Engineer: The target is the dinitrogenase iron-molybdenum cofactor biosynthesis domain-containing protein from Hadesarchaea archaeon.

Target sequence: MRRERRRYIVVRFEHGGIVKRVGERSGCEVSVVRELQPDGLVLGCRHTDLPKVREALKELGVEVLGVSGTIRKAVRKFWSGNAGK

Starting minibinder: HPRWIELFKLYIGNILIEISISDLEPRKGENALLGVYVRSRRTRKAIWFNAKAGDPKFAEKIERAIRKVQ

Modelled complex:
Amino acid sequence: MRRERRRYIVVRFEHGGIVKRVGERSGCEVSVVRELQPDGLVLGCRHTDLPKVREALKELGVEVLGVSGTIRKAVRKFWSGNAGK
Amino acid sequence: HPRWIELFKLYIGNILIEISISDLEPRKGENALLGVYVRSRRTRKAIWFNAKAGDPKFAEKIERAIRKVQ
């Protein structure tokens, strides 16, 4: 792979602004790549940053539902019944 | 964990750009660390990334972040 691998984290949290706080705490690049109804987000980060990003989410009290290497798998596996087609 | 001091907040249409500086002293010979937050009101996507002060690619990184959230 010519680019670093990415990870996608499904969280139960409704406000995309959380990535600012996650970035501030972790020191890592992190993005909101998708909103999930009614109260979920898919966050993206580099695979090497995943431990720091997960720690930041834990410190912020944000519930992590799962992690995957693709957005599609993350949504299907961890946001069941609410993926919005 | 570093604390971040907001330097600038800029609104361009649906795009918000916030630039902050880390309060940690840089090591000898290193530039200060900046944190950049880019968000679109329209798409509701957002990204945080770091950059060094004086990075010659800083504007390019901002533009790329804007495209990612559009």

Analyst: Nothing here is measured; all structures and effects on binding are a model's predictions.

Engineer: The binder's R64, on its helix, has no steady contact with the target. What is the predicted impact of R64K?

Analyst: Predicted binding strength falls sharply, and the variant has no reliable pose. Lysine keeps the charge, so arginine's reach or guanidinium group may matter, though the contacts don't show why.

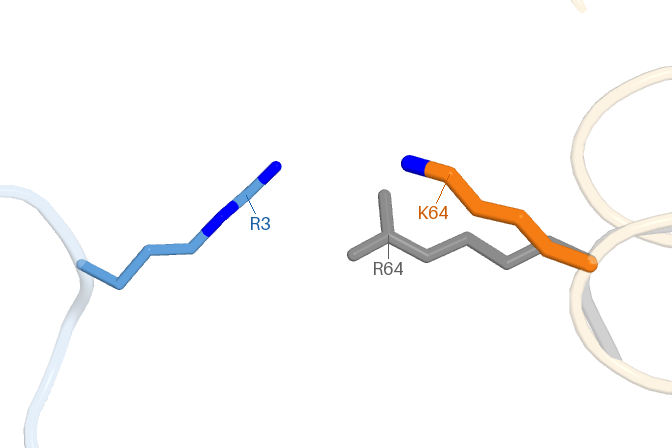
R64K laid onto the incumbent's pose near target R3, with the old side chain gray, the new one orange and target residues blue. Dashes in these pictures mark polar contacts in a single prediction; a bond that most other predictions lack is treated as absent in the text.

Engineer: Binder E18, on strand 2, forms a salt bridge with target K20. How would binding shift with E18Q and R64K together?

Analyst: It is predicted to weaken greatly. The pose shifts, Q18 hydrogen-bonds to K20, and K64 finds no steady partner. Losing the charge pair may hurt, but R64K alone already does badly.

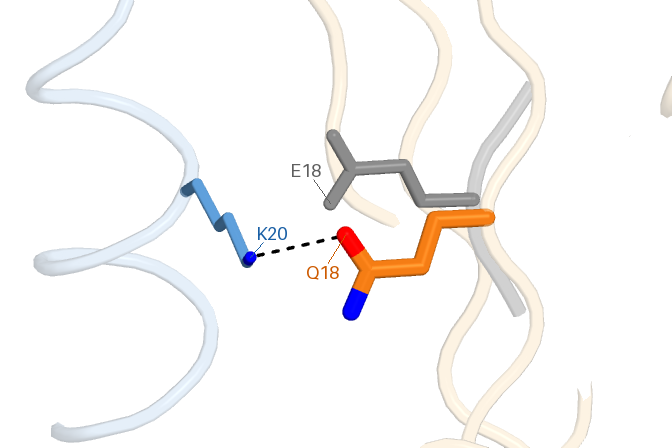
E18Q beside target K20.

Engineer: Binder A46, on strand 4, shares a backbone hydrogen bond with target V32. Does A46I favour or disfavour binding?

Analyst: It strongly disfavours binding in the model. I46 rests against V32, but the backbone bond is gone. The branched side chain probably holds the strands apart.

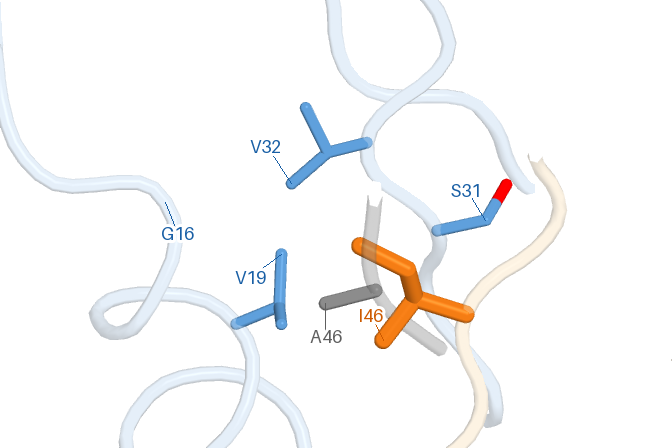
A46I with target G16, V19, S31 and V32.

Engineer: P2, in the binder's opening loop, grazes target E24. Should I expect P2K to boost binding?

Analyst: No, expect a decline. K2 only brushes target E24 and G27, forming no salt bridge. Proline's rigidity may help position the loop.

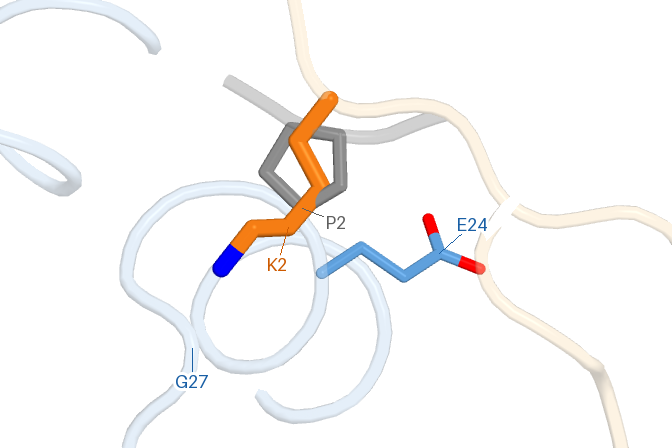
P2K with target E24 and G27.

Engineer: Binder K45, on strand 4, lightly touches target V32 and V33. Is binding preserved in the K45I variant?

Analyst: No, predicted binding is much reduced, and the binder cannot be placed with confidence. Isoleucine might seem suited to nearby valines, and the faint original contacts don't explain the loss.

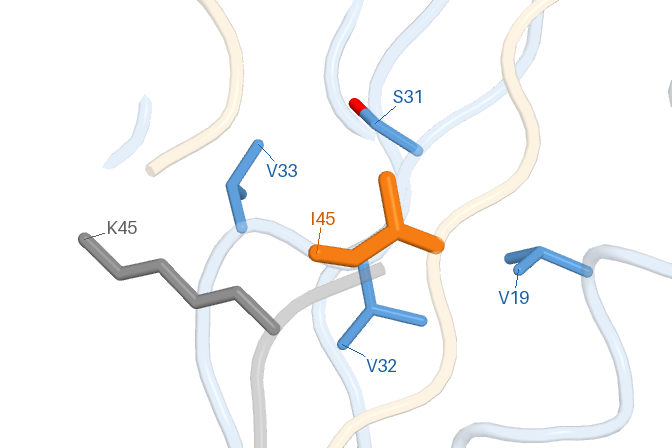
K45I laid onto the incumbent's pose, with target V19, S31, V32 and V33.

Engineer: Binder W48, on strand 4, lies against target K20, G23 and E24, hydrogen-bonds to G23's backbone, and pairs backbones with target V30, as A46 does with V32. True or false: A46W with W48H strengthens binding.

Analyst: False; computed binding gets far weaker, with no dependable pose. Tryptophan may crowd the strand pairing while histidine covers less of the target helix, but their effects can't be separated.

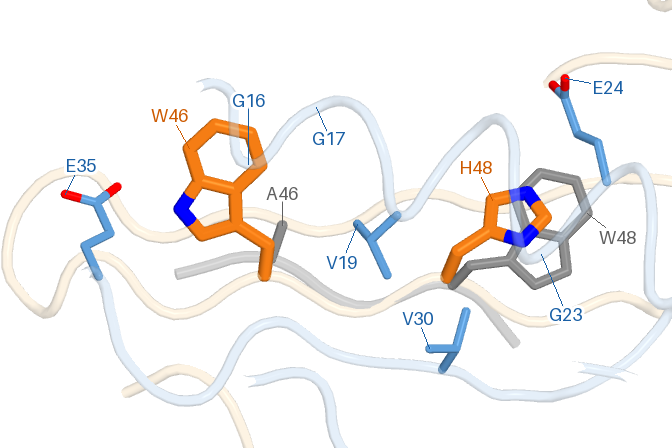
A46W and W48H with target residues including V19, G23, E24 and V30.

Engineer: Back at binder K45, which skims target V32 and V33, what is the impact of K45E?

Analyst: Predicted binding strength drops steeply. E45 skims the same valines, so contacts give no explanation. Since isoleucine also fares badly, lysine's positive charge may matter.

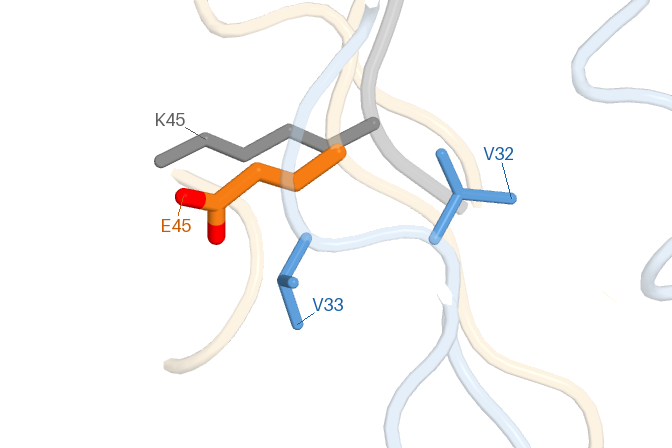
K45E with target V32 and V33.

Engineer: Binder E18 pairs with target K20, and I47, on strand 4, sits against target E29 and S31. How would binding shift with E18Y and I47L?

Analyst: It is predicted to stay about level, so the incumbent remains. Y18 leans on K20, and L47 keeps isoleucine's partners. Binder H1 gains packing and a hydrogen bond with target R25, and A46 now nestles against target V32. These gains may offset the lost salt bridge.

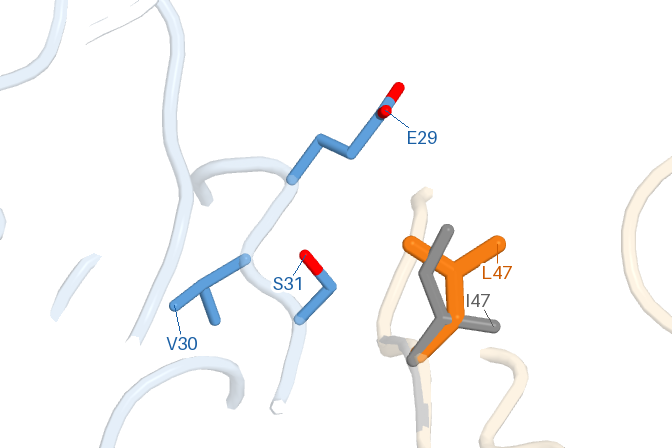
I47L with target E29, V30 and S31.

Engineer: Binder Y37, on strand 3, covers target V19 and K20. Does Y37R favour binding?

Analyst: It heavily disfavours modelled binding, leaving no trustworthy pose. The ring probably suits the valine and lysine's hydrocarbon stem, whereas arginine would bring like charge near K20.

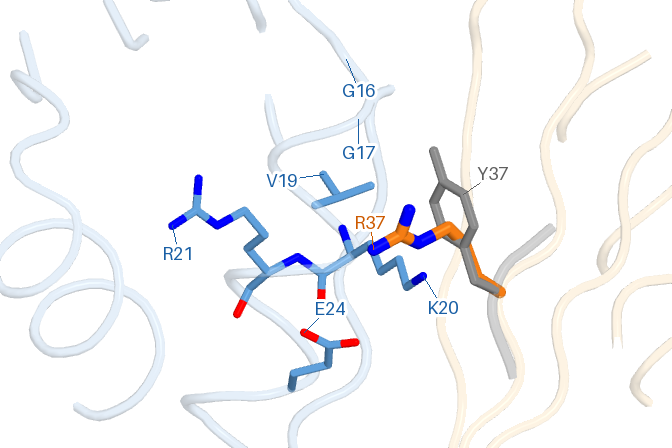
Y37R laid onto the incumbent's pose, with target residues including G17, V19, K20 and R21.

Engineer: Binder A46 bonds to target V32's backbone, and I47 touches target E29 and S31. Should I expect a boost from A46F with I47V?

Analyst: No, expect a large decline, with no convincing placement of the binder. Bulk at 46 is the likely culprit, given A46I, although the shorter valine could contribute.

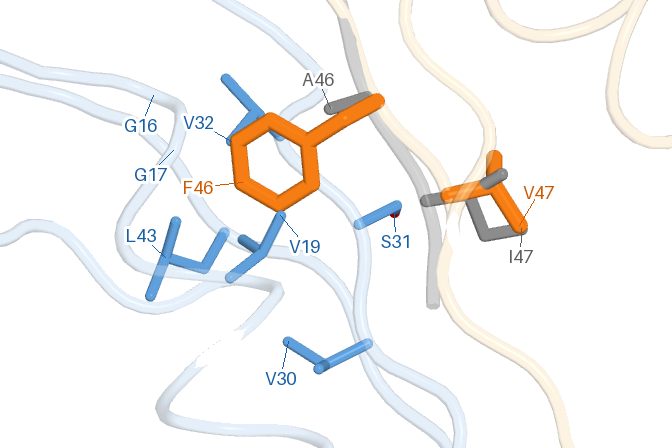
A46F and I47V laid onto the incumbent's pose, with target residues including V19, V30, S31 and V32.

Engineer: Is binding preserved when K45L replaces the binder lysine that grazes target V32 and V33?

Analyst: No, it is predicted to be greatly reduced, and the pose is uncertain. Hydrophobic and acidic replacements all do badly, suggesting that lysine contributes through charge or the binder's own structure.

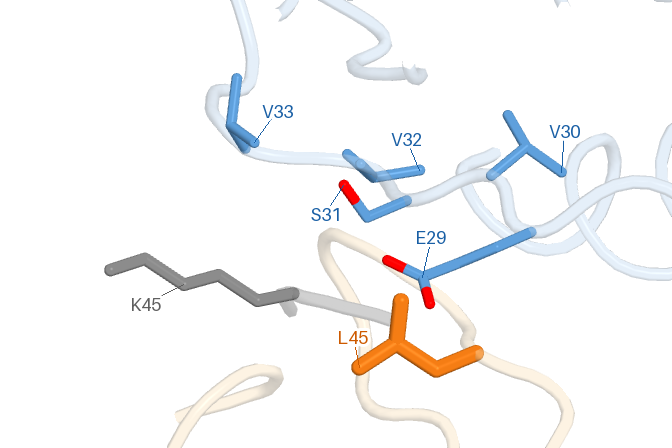
K45L laid onto the incumbent's pose, with target E29 through V33.

Engineer: Binder F49, on strand 4, rests on target E29. True or false: F49Q strengthens binding.

Analyst: False; predicted binding gets weaker. Q49 still touches E29, but a flexible, polar amide probably offers poorer packing than a hydrophobic side chain.

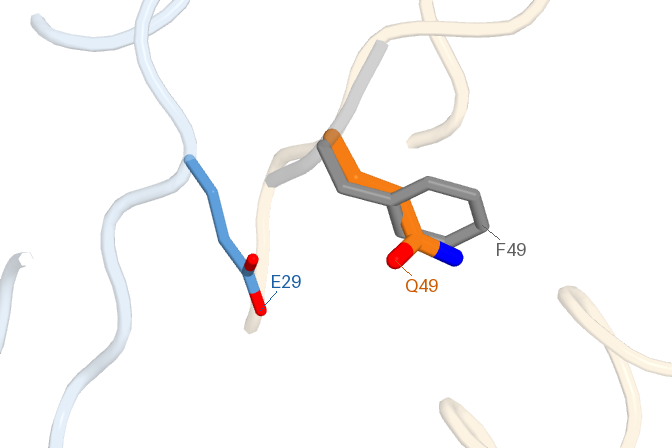
F49Q beside target E29.

Engineer: What is the impact of E18D, which shortens the binder's salt-bridge partner for target K20?

Analyst: Predicted binding strength increases, and this variant becomes the incumbent. D18 keeps the salt bridge, while binder A46 gains packing against target V32. The shorter acid may let the sheet settle more snugly.

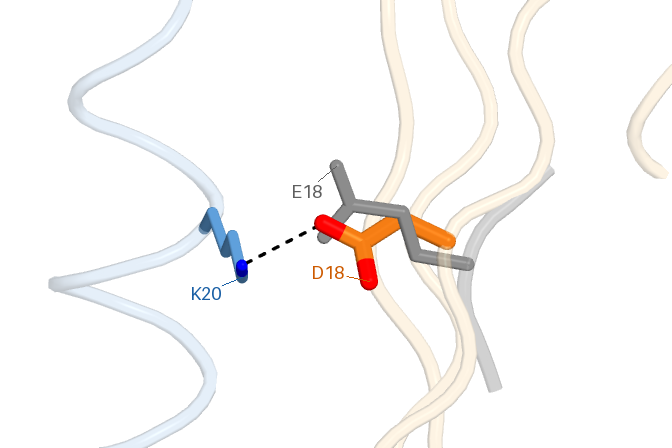
E18D beside target K20.

Engineer: In this incumbent, W48 touches target K20, G23, E24, G27 and C28 and pairs backbones with V30. Binder N50, further along strand 4, hydrogen-bonds to G27's backbone. How would binding shift with W48Y and N50Q?

Analyst: It is predicted to strengthen, so both substitutions carry forward. Y48 retains target K20, G23, E24 and the V30 bond, while Q50 lies against G27. Binder W4 loses its hydrogen bond to target E24's backbone, but H1 gains one to target E59, Y37 reaches target G17, and R64 forms a salt bridge with target E29. A smaller ring may allow a better overall fit, though neither substitution can be credited alone.

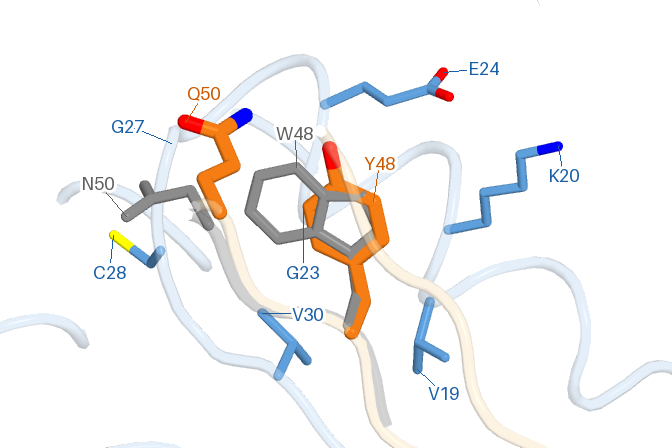
W48Y and N50Q with target residues including K20, G23, E24, G27 and V30.

Engineer: Binder F49 still lies against target E29. Does F49L favour or disfavour binding?

Analyst: It does neither in the model, and the incumbent stays. L49 keeps that contact. Taken with the earlier glutamine result, this suggests that hydrophobicity matters more here than aromaticity.

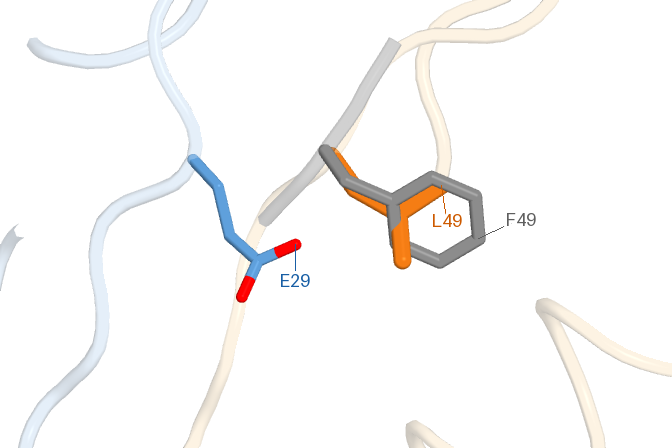
F49L beside target E29.

Engineer: Binder E6, on strand 1, brushes target K20, with which D18 forms a salt bridge. Should I expect E6T with D18E to boost binding?

Analyst: No, expect little change, so neither is kept. T6 remains peripheral, and E18 keeps the bridge while also packing against K20. Aspartate's earlier advantage may depend on context, or threonine may compensate for its loss.

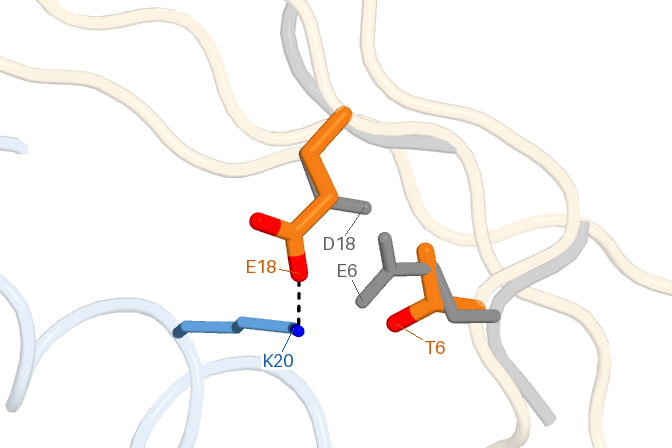
D18E and E6T with target K20.

Engineer: Binder E6 grazes target K20, while A46 meets target V32 through packing and a backbone bond. Is binding preserved with E6F and A46G?

Analyst: No, computed binding is reduced. F6 has no steady contact, and G46 keeps only the backbone bond. Binder K45 gains packing with target V33, but H1 loses its hydrogen bonds to target R25 and E59, and W4 its packing with target E24. Glycine may loosen the strand, though either substitution could be responsible.

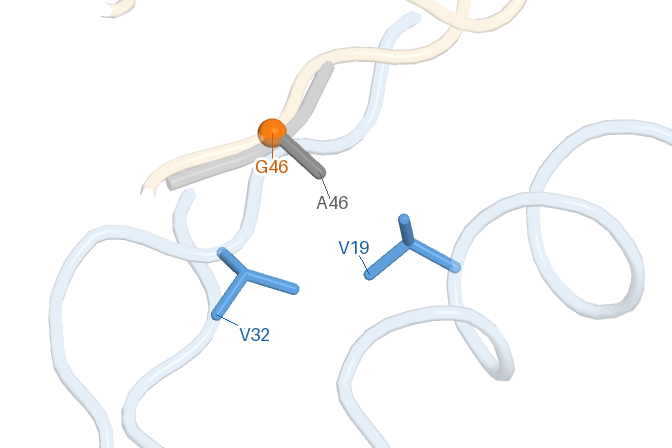
A46G with target V19 and V32.

Engineer: Binder Y48 covers target K20, G23 and E24 and bonds to V30's backbone. True or false: Y48L strengthens binding.

Analyst: False; predicted binding gets far weaker. The binder takes a different pose, with L48 against target F13, I18 and R21 and backbone-bonded to L60. A broad, flat ring over target G23 probably anchors the original arrangement.

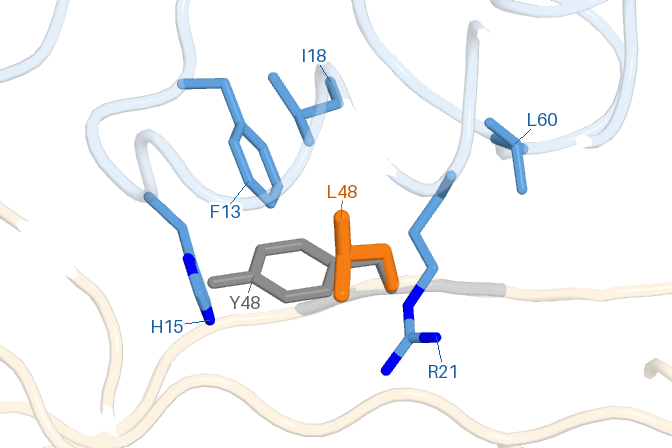
Y48L with the incumbent laid onto the variant's pose, showing target F13, H15, I18, R21 and L60.

Engineer: Which design is best overall?

Analyst: The one carrying E18D, W48Y and N50Q. It is predicted to bind far better than the start, with a confidently modelled interface.

Final sequence: HPRWIELFKLYIGNILIDISISDLEPRKGENALLGVYVRSRRTRKAIYFQAKAGDPKFAEKIERAIRKVQ

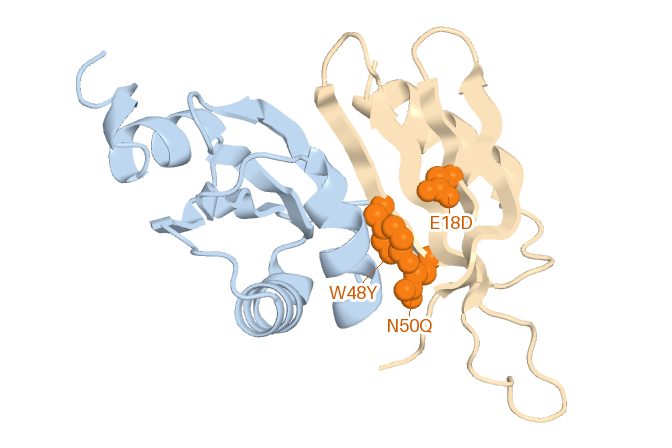
The final complex, with the target pale blue, the binder pale orange and the side chains changed by E18D, W48Y and N50Q as orange spheres.

Engineer: What does this target want from a binder?

Analyst: The predictions favour a binder strand that pairs backbones with target V30 and V32. On that strand, they favour small alanine at 46 and a large aromatic at 48, lying over target K20, G23 and E24; tyrosine there together with Q50 does best. Hydrophobic side chains suit binder positions 47 and 49, beside target E29, and binder R44 adds a salt bridge to target E35.

Along the target's helices, they favour binder Y37 against target G17, V19 and K20, and an acid at binder position 18 facing K20, although tyrosine is tolerated there alongside I47L. Binder H1 and W4 add contacts, H1 with target R25 and E59, and W4 with target E24.

They argue against bulk at binder position 46, leucine at 48, arginine at 37 and glutamine at 49. They also favour keeping binder P2, K45 and R64, where replacements lower predicted binding even though these residues make little contact in the starting design.